The target is the bacterial large ribosomal subunit protein uL24.

Target sequence: MAGIRKNDQVVVIAGRDKGKIGRVLRVFPGEDRVVVEKVSMVKRHTKPSAKNRQGGIIDKESSIHISNVMLLDPKSSERTRIGSKMADGKKIRVARKSGQAIDAKK

Starting nanobody, numbered sequentially along the chain: EVQLVESGGGLVQPGRSLTLSCAASGFDIFNYLMGWYRQAPGKQRELVAAILVVNINYADSVKGRFTISRDNAKNSIYLQMNSLRPEDTALYYCAARDLVQRTTYWGQGTQVTVSS

Modelled complex:
């Protein structure tokens, strides 16, 4: 039951992208870094491939340190720290202040 | 400067529909928690619907009848209100919440009255 995961909605709370909201695309757990959709955009050189024979320069999200984001409560949309609780014998992530399950489909 | 301007309110009969609009200026609504709230006389202001990027939440009393939507090109949000009831009578406010600073900007409100 870890912190930020892929597909979480987060808000950037520090750095040049402060205030931006996006979905987590990738987590690098050993490096404490995440990639967030449309956050920390950089230019990347792409090599020719079967799908893109010309290659070129595209805009791509770079990783940011996880300390620069906070999870958004899936119900209230307020930024929150992550906690845990037991449900049906399994540990689940919850929004700490509200107790709202983060991973619930409803 | 930040401004939210509601429109579309009015007097309607029960069972009819209204569409409220909220035009925002001075900021980009995409990165804000946008919402509609309402306040009936003698009651506290309550959330009706909120939208953040792709996440939408409704008050239980309006689920299935009201629909919030967003048009980023017009920097506006809308509330489609169907099957209106007398208890939906209220002053409806547009709100924008900055989730980093935890501040809320409010519009002036638009009156919706549902009466025979």

All structures and binding effects here are computed predictions, and experiments might show otherwise.

## Mutant 1: position 97

The binder receives tyrosine in place of Arg97, a CDR3 residue that lies against target Glu78 and forms a salt bridge with it. Predicted affinity falls, and the starting design remains the baseline. The mutant cannot be placed reliably on the target, probably because a neutral ring cannot replace the charge pair.

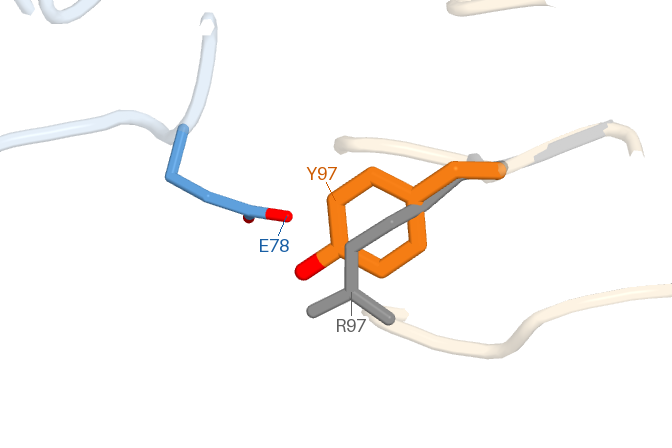
Tyrosine (orange) in place of Arg97 (gray), overlaid on the baseline pose, with target Glu78 (blue). The close-ups each come from a single predicted structure, whose polar contacts are dashed; the text follows the consensus of the predictions, so the two can differ.

## Mutant 2: positions 32 and 55

This mutant has tryptophan in place of Tyr32 in CDR1 and tyrosine in place of Asn55 in CDR2. Tyr32 has no persistent target contact, while Asn55 grazes target Pro74 and Ser77. The pair is disfavored by the calculation and dropped. No dependable binding mode emerges; added bulk at either site could be responsible.

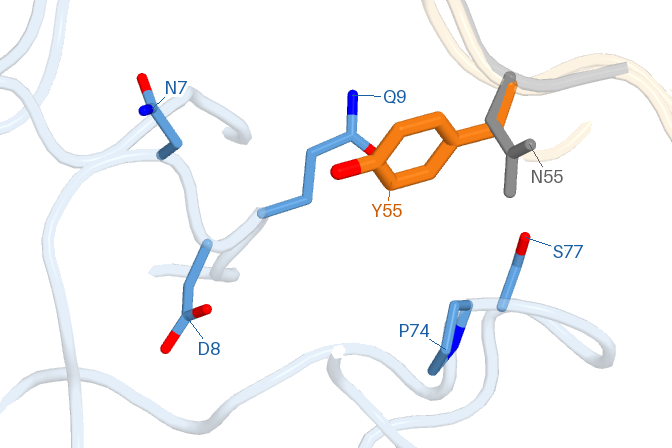
Tyrosine in place of Asn55, overlaid on the baseline pose, with target Asn7, Asp8, Gln9, Pro74 and Ser77.

## Mutant 3: position 102

CDR3 takes glycine in place of Arg102. The arginine rests against target Arg79 and hydrogen-bonds to its backbone, although it sits near the like charges of target Arg79 and Lys97. The change is predicted to be damaging, so arginine stays. The mutant's placement is uncertain, suggesting that lost contacts or a floppier loop outweigh any relief from repulsion.

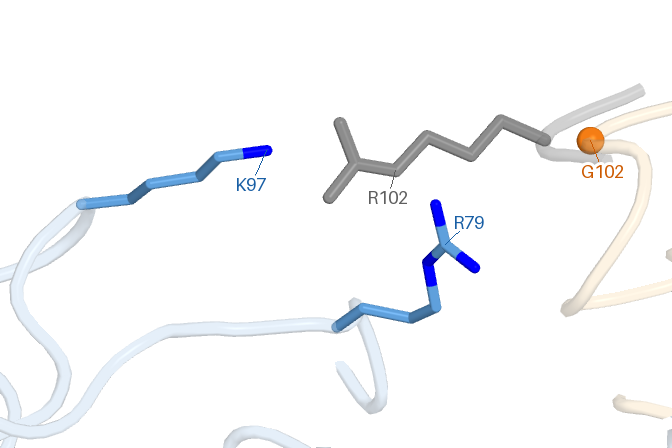
Glycine in place of Arg102, with target Arg79 and Lys97.

## Mutant 4: position 29

The change is leucine in place of Ile29, a CDR1 residue without stable target contact. Predicted affinity is essentially unchanged, and the baseline keeps isoleucine. Leucine does not engage the target either, as seems reasonable for a conservative swap outside the contact surface.

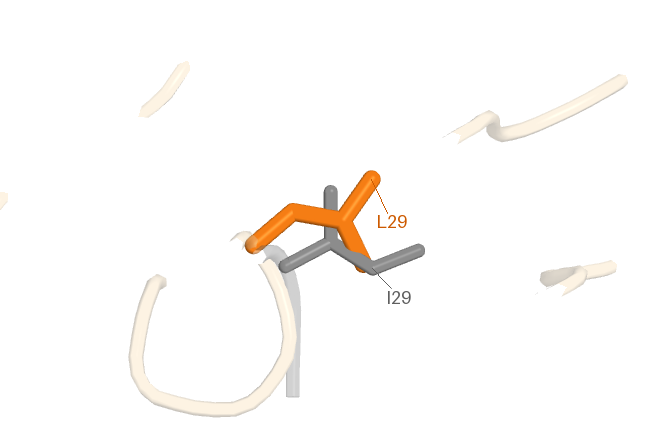
Leucine in place of Ile29, with no target residue near enough to show.

## Mutant 5: position 54

CDR2 receives histidine in place of Val54, which only brushes target Gln9. The mutant is predicted to bind better and becomes the baseline. Histidine makes no lasting target contact in this model, so the contacts leave the gain unexplained.

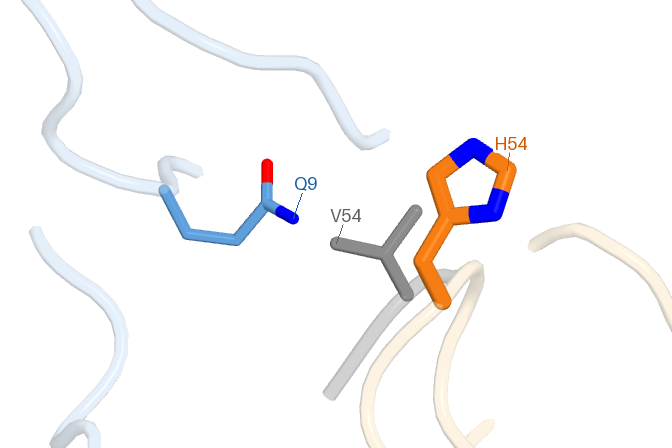
Histidine in place of Val54, with target Gln9.

## Mutant 6: position 55

Next comes serine in place of Asn55, which now lightly touches target Gln9. The change is predicted to be tolerated, with no clear gain, and is not adopted. Serine finds no steady partner, so this exchange of small polar residues probably alters little at the interface.

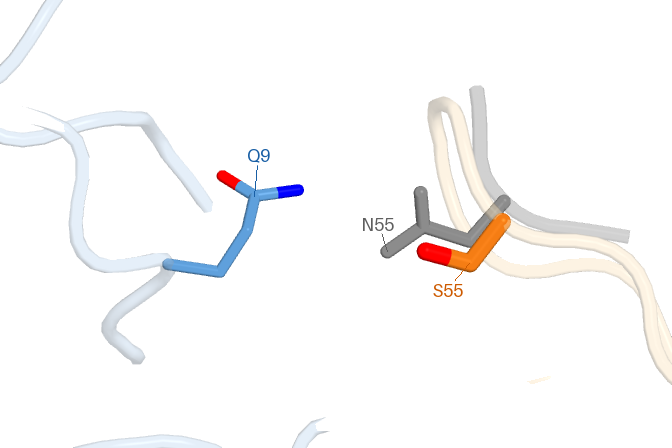
Serine in place of Asn55, with target Gln9.

## Mutant 7: positions 31 and 102

Phenylalanine in place of Asn31 is combined with lysine in place of Arg102. Asn31, in CDR1, hydrogen-bonds to the backbone of target Ile21, while Arg102 lies against target Arg79 and bonds to its backbone. The calculation disfavors the combination, and neither change is kept.

Phe31 meets target Lys20, Ile21 and Lys38, while binder Phe30 gains contact with target Glu37 and Lys38, and binder Leu52 with target Ile21. In CDR3, however, Lys102 disengages, Arg97 and Leu99 lose their packing against target Glu78, and Leu99 loses its backbone hydrogen bond to target Arg79. The new contacts apparently fail to compensate.

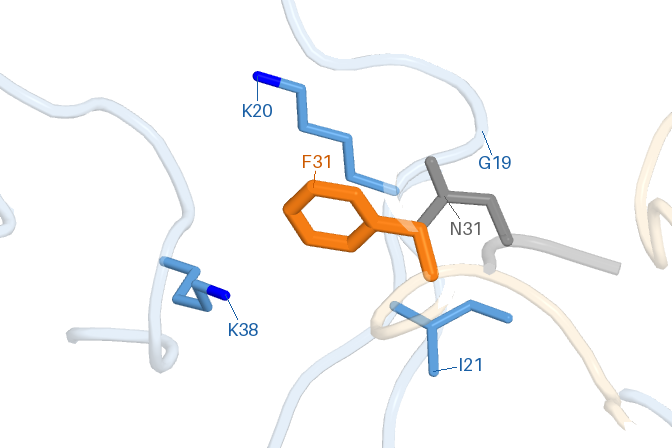
Phenylalanine in place of Asn31, with target Gly19, Lys20, Ile21 and Lys38.

## Mutant 8: positions 53 and 99

The binder carries tyrosine in place of Val53 and isoleucine in place of Leu99. Val53, in CDR2, sits against target Ile21; Leu99, in CDR3, contacts target Leu72 and Glu78 and bonds through its backbone to target Arg79. Predicted affinity falls sharply, and the baseline stands. The complex cannot be modelled with confidence. A large ring at 53 or altered branching at 99 may fit this hydrophobic patch poorly, but their effects cannot be separated.

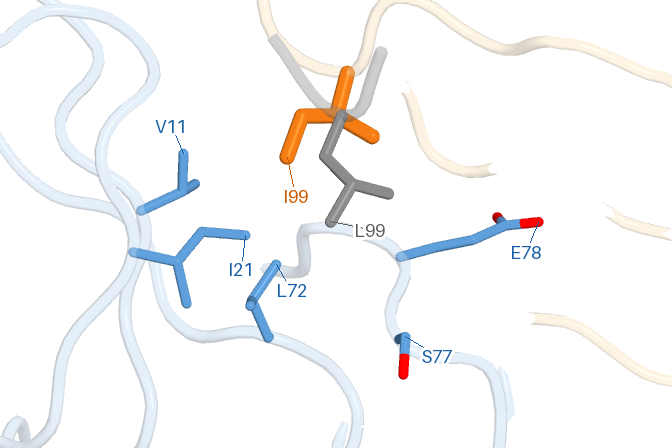
Isoleucine in place of Leu99, with target Val11, Ile21, Leu72, Ser77 and Glu78.

## Mutant 9: positions 33 and 55

Here valine in place of Leu33 accompanies tyrosine in place of Asn55. Leu33, in CDR1, leans on target Ser77, and Asn55 skims target Gln9. The mutant is predicted to bind far worse and is set aside. It has no well-defined position on the target. Valine may be too short or tyrosine too bulky; mutant 2 also carries Tyr55, but neither isolates it.

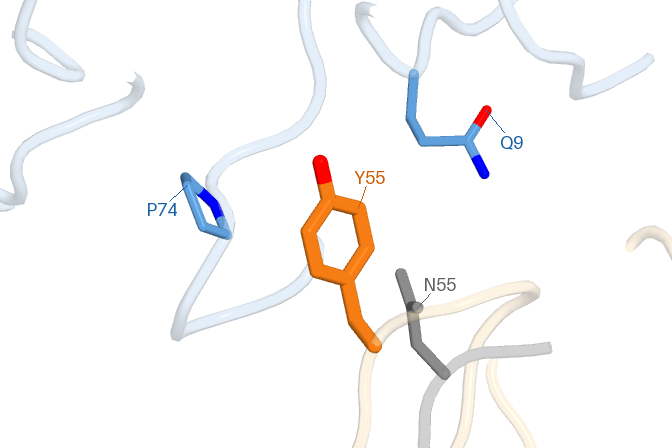
Tyrosine in place of Asn55, with target Gln9 and Pro74.

## Mutant 10: position 31

Phenylalanine in place of Asn31, the residue bonded to the backbone of target Ile21, now appears alone. It is predicted to be damaging, and asparagine stays. As in mutant 7, the ring meets target Lys20, Ile21 and Lys38, binder Phe30 and Leu52 gain contacts, and binder Arg97 and Leu99 lose them. Phe31 thus suffices for this rearrangement, perhaps by tilting the binder toward CDR1 at the expense of CDR3.

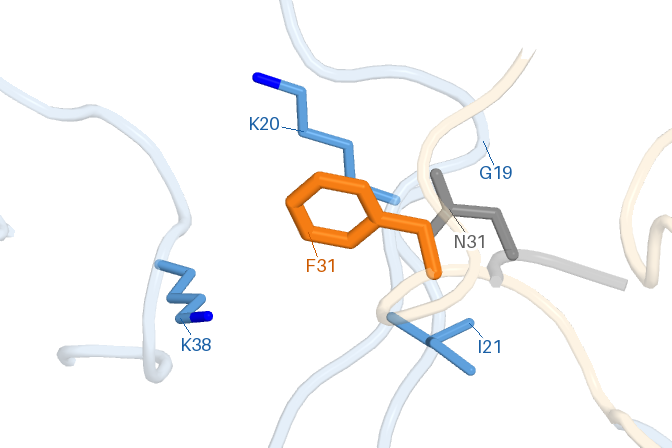
Phenylalanine in place of Asn31 as a single change, with target Gly19, Lys20, Ile21 and Lys38.

## Mutant 11: positions 30 and 55

This mutant has asparagine in place of Phe30, in CDR1, and serine in place of Asn55. The old residues make marginal contact with target Ile21 and Gln9, respectively. Predicted affinity rises, and both changes enter the baseline.

Asn30 still only grazes target Ile21, but Ser55 hydrogen-bonds to target Gln9 and binder His54 to target Glu37. Target Ile21 gains contact with binder Leu52 and loses its bond to binder Asn31. Since Ser55 alone is neutral, the gain likely comes from Asn30 or the combination, possibly by letting CDR2 settle against polar partners.

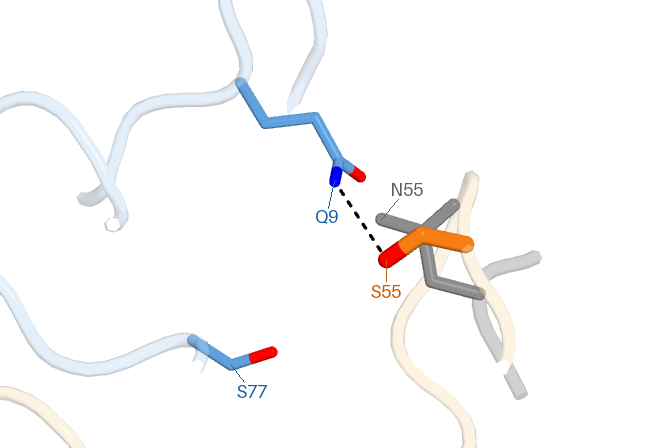
Serine in place of Asn55, with target Gln9 and Ser77.

## Mutant 12: positions 33 and 57

Aspartate in place of Leu33 is paired with serine in place of Asn57. Leu33 contacts target Ser77, and Asn57, in CDR2, hydrogen-bonds to the backbone of target Lys75. The pair is strongly disfavored by the calculation and discarded. No reliable complex results. Burying a charge at 33 could be costly, and serine may be too short to preserve the bond.

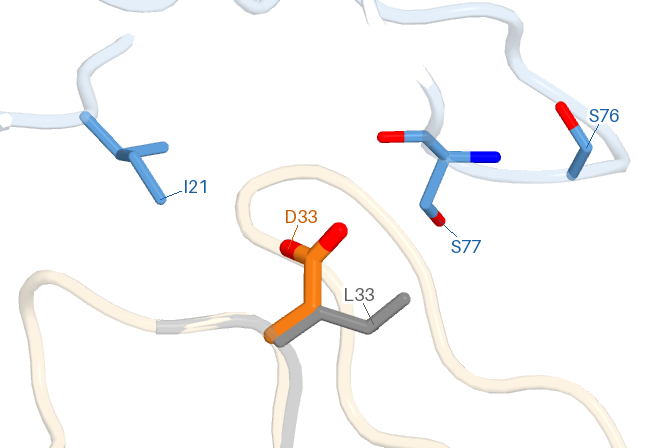
Aspartate in place of Leu33, overlaid on the baseline pose, with target Ile21, Ser76 and Ser77.

## Mutant 13: positions 53 and 99

The changes are proline in place of Val53 and valine in place of Leu99. Val53 touches target Ile21, while Leu99 lies against target Leu72 and Glu78 and bonds through its backbone to target Arg79. Together the changes are predicted to be advantageous, and both are carried forward.

Pro53 keeps the Ile21 contact; Val99 retains the backbone bond and nestles against target Val11 and Leu72. Binder Leu52 shifts from target Ile21 to Gln9 and Ser77, and binder Asn57 hydrogen-bonds to that serine. Proline may stiffen CDR2 and compact valine may suit the hydrophobic patch, but neither can be credited alone.

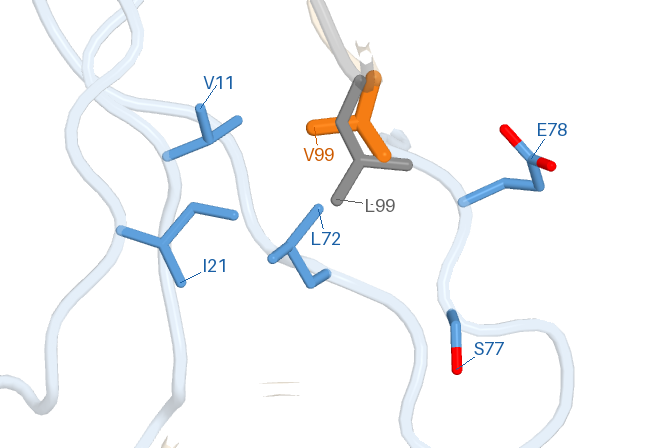
Valine in place of Leu99, with target Val11, Ile21, Leu72, Ser77 and Glu78.

## Mutant 14: position 100

CDR3 takes glutamate in place of Val100, whose backbone hydrogen-bonds to target Arg79. Predicted affinity falls steeply, so valine stays.

Glu100 keeps that bond, contacts target Val11, Ile13, Lys18 and Gly19, and forms salt bridges with target Lys18 and Arg79. Yet binder Val99 and Asn57 lose their hydrogen bonds to target Arg79 and Ser77, respectively, and binder His54 loses its packing against target Gln9. These losses, and the cost of stripping water from a carboxylate beside hydrophobic residues, plausibly outweigh the salt bridges.

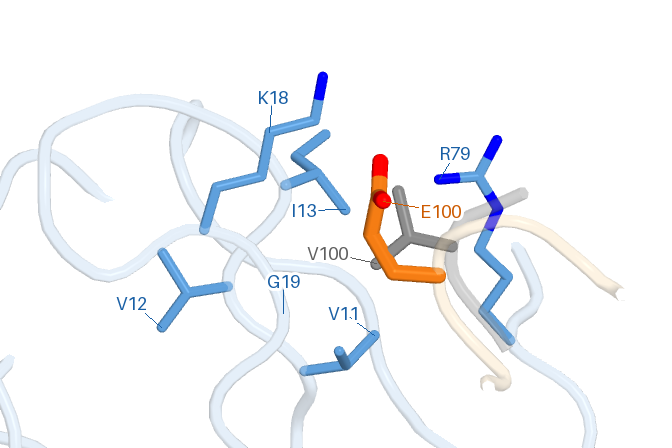
Glutamate in place of Val100, with target Val11, Val12, Ile13, Lys18, Gly19 and Arg79.

## Mutant 15: position 33

The sole change is glutamine in place of Leu33, which rests on target Ser77. This mutant is predicted to bind much worse and is not kept. Glutamine merely brushes target Ile21, Ser76 and Ser77. Binder Val100 gains contact with target Ile13, but binder Arg97 loses its packing against target Glu78. Leucine's nonpolar bulk probably both fills this space and supports CDR3.

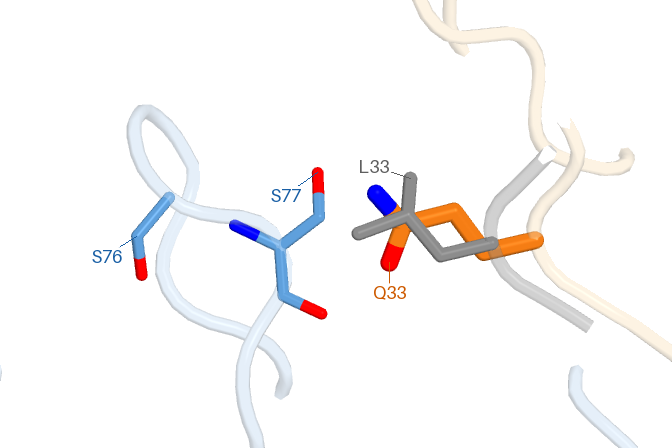
Glutamine in place of Leu33, with target Ser76 and Ser77.

## Mutant 16: position 54

Valine in place of His54 restores the starting residue. By now the histidine lies against target Gln9 and Arg23, bonds through its backbone to Gln9, and hydrogen-bonds to target Glu37. The calculation disfavors the reversal, and histidine remains. Valine preserves everything except the Glu37 bond, suggesting that this bond helps here, though it does not explain the gain in mutant 5.

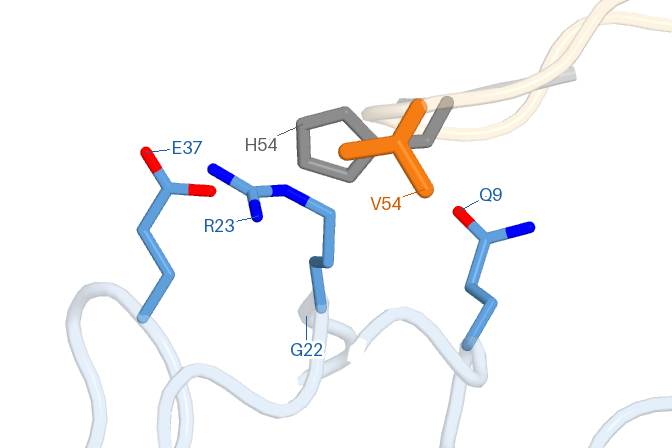
Valine in place of His54, with target Gln9, Gly22, Arg23 and Glu37.

## Final design and target preferences

The best design is mutant 13, which is predicted to bind far better than the start and differs from it by Asn30, Pro53, His54, Ser55 and Val99.

Final sequence: EVQLVESGGGLVQPGRSLTLSCAASGFDINNYLMGWYRQAPGKQRELVAAILPHSINYADSVKGRFTISRDNAKNSIYLQMNSLRPEDTALYYCAARDVVQRTTYWGQGTQVTVSS

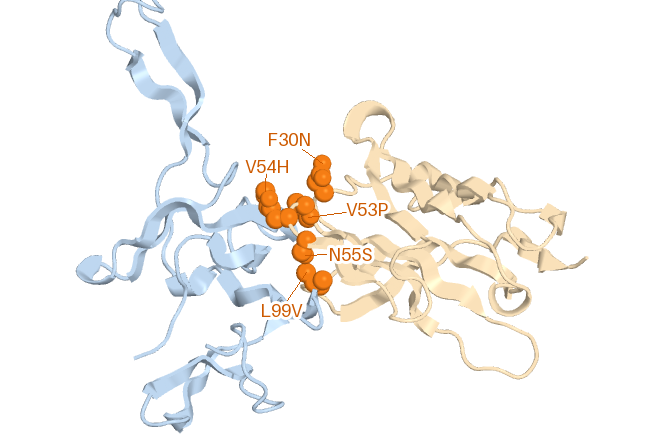
The final complex, with the target pale blue, the binder pale orange and side chains that differ from the start as orange spheres.

The predictions favor a binder whose CDR3 holds target Glu78 and Arg79, using arginine at 97 for the salt bridge, arginine at 102 despite the nearby positive charge, and backbone hydrogen bonds from 99 and 100. They also favor modest nonpolar side chains: Leu33 against target Ser77, Leu52 against target Gln9, Leu72 and Ser77, and Pro53 with Val99 on the target patch of Val11, Ile21 and Leu72. At the polar edge, the preferred design has His54 reaching target Glu37 and, in company with Asn30, Ser55 bonding to target Gln9.

The calculations argue against polar replacements at binder position 33, glutamate at 100, glycine at 102, and the aromatic residues tried at 31 and 97. Tyrosine at 53 or 55 is suspect, though seen only in paired changes. Additional contacts, even salt bridges, are not predicted to help when they loosen the existing hold of CDR3.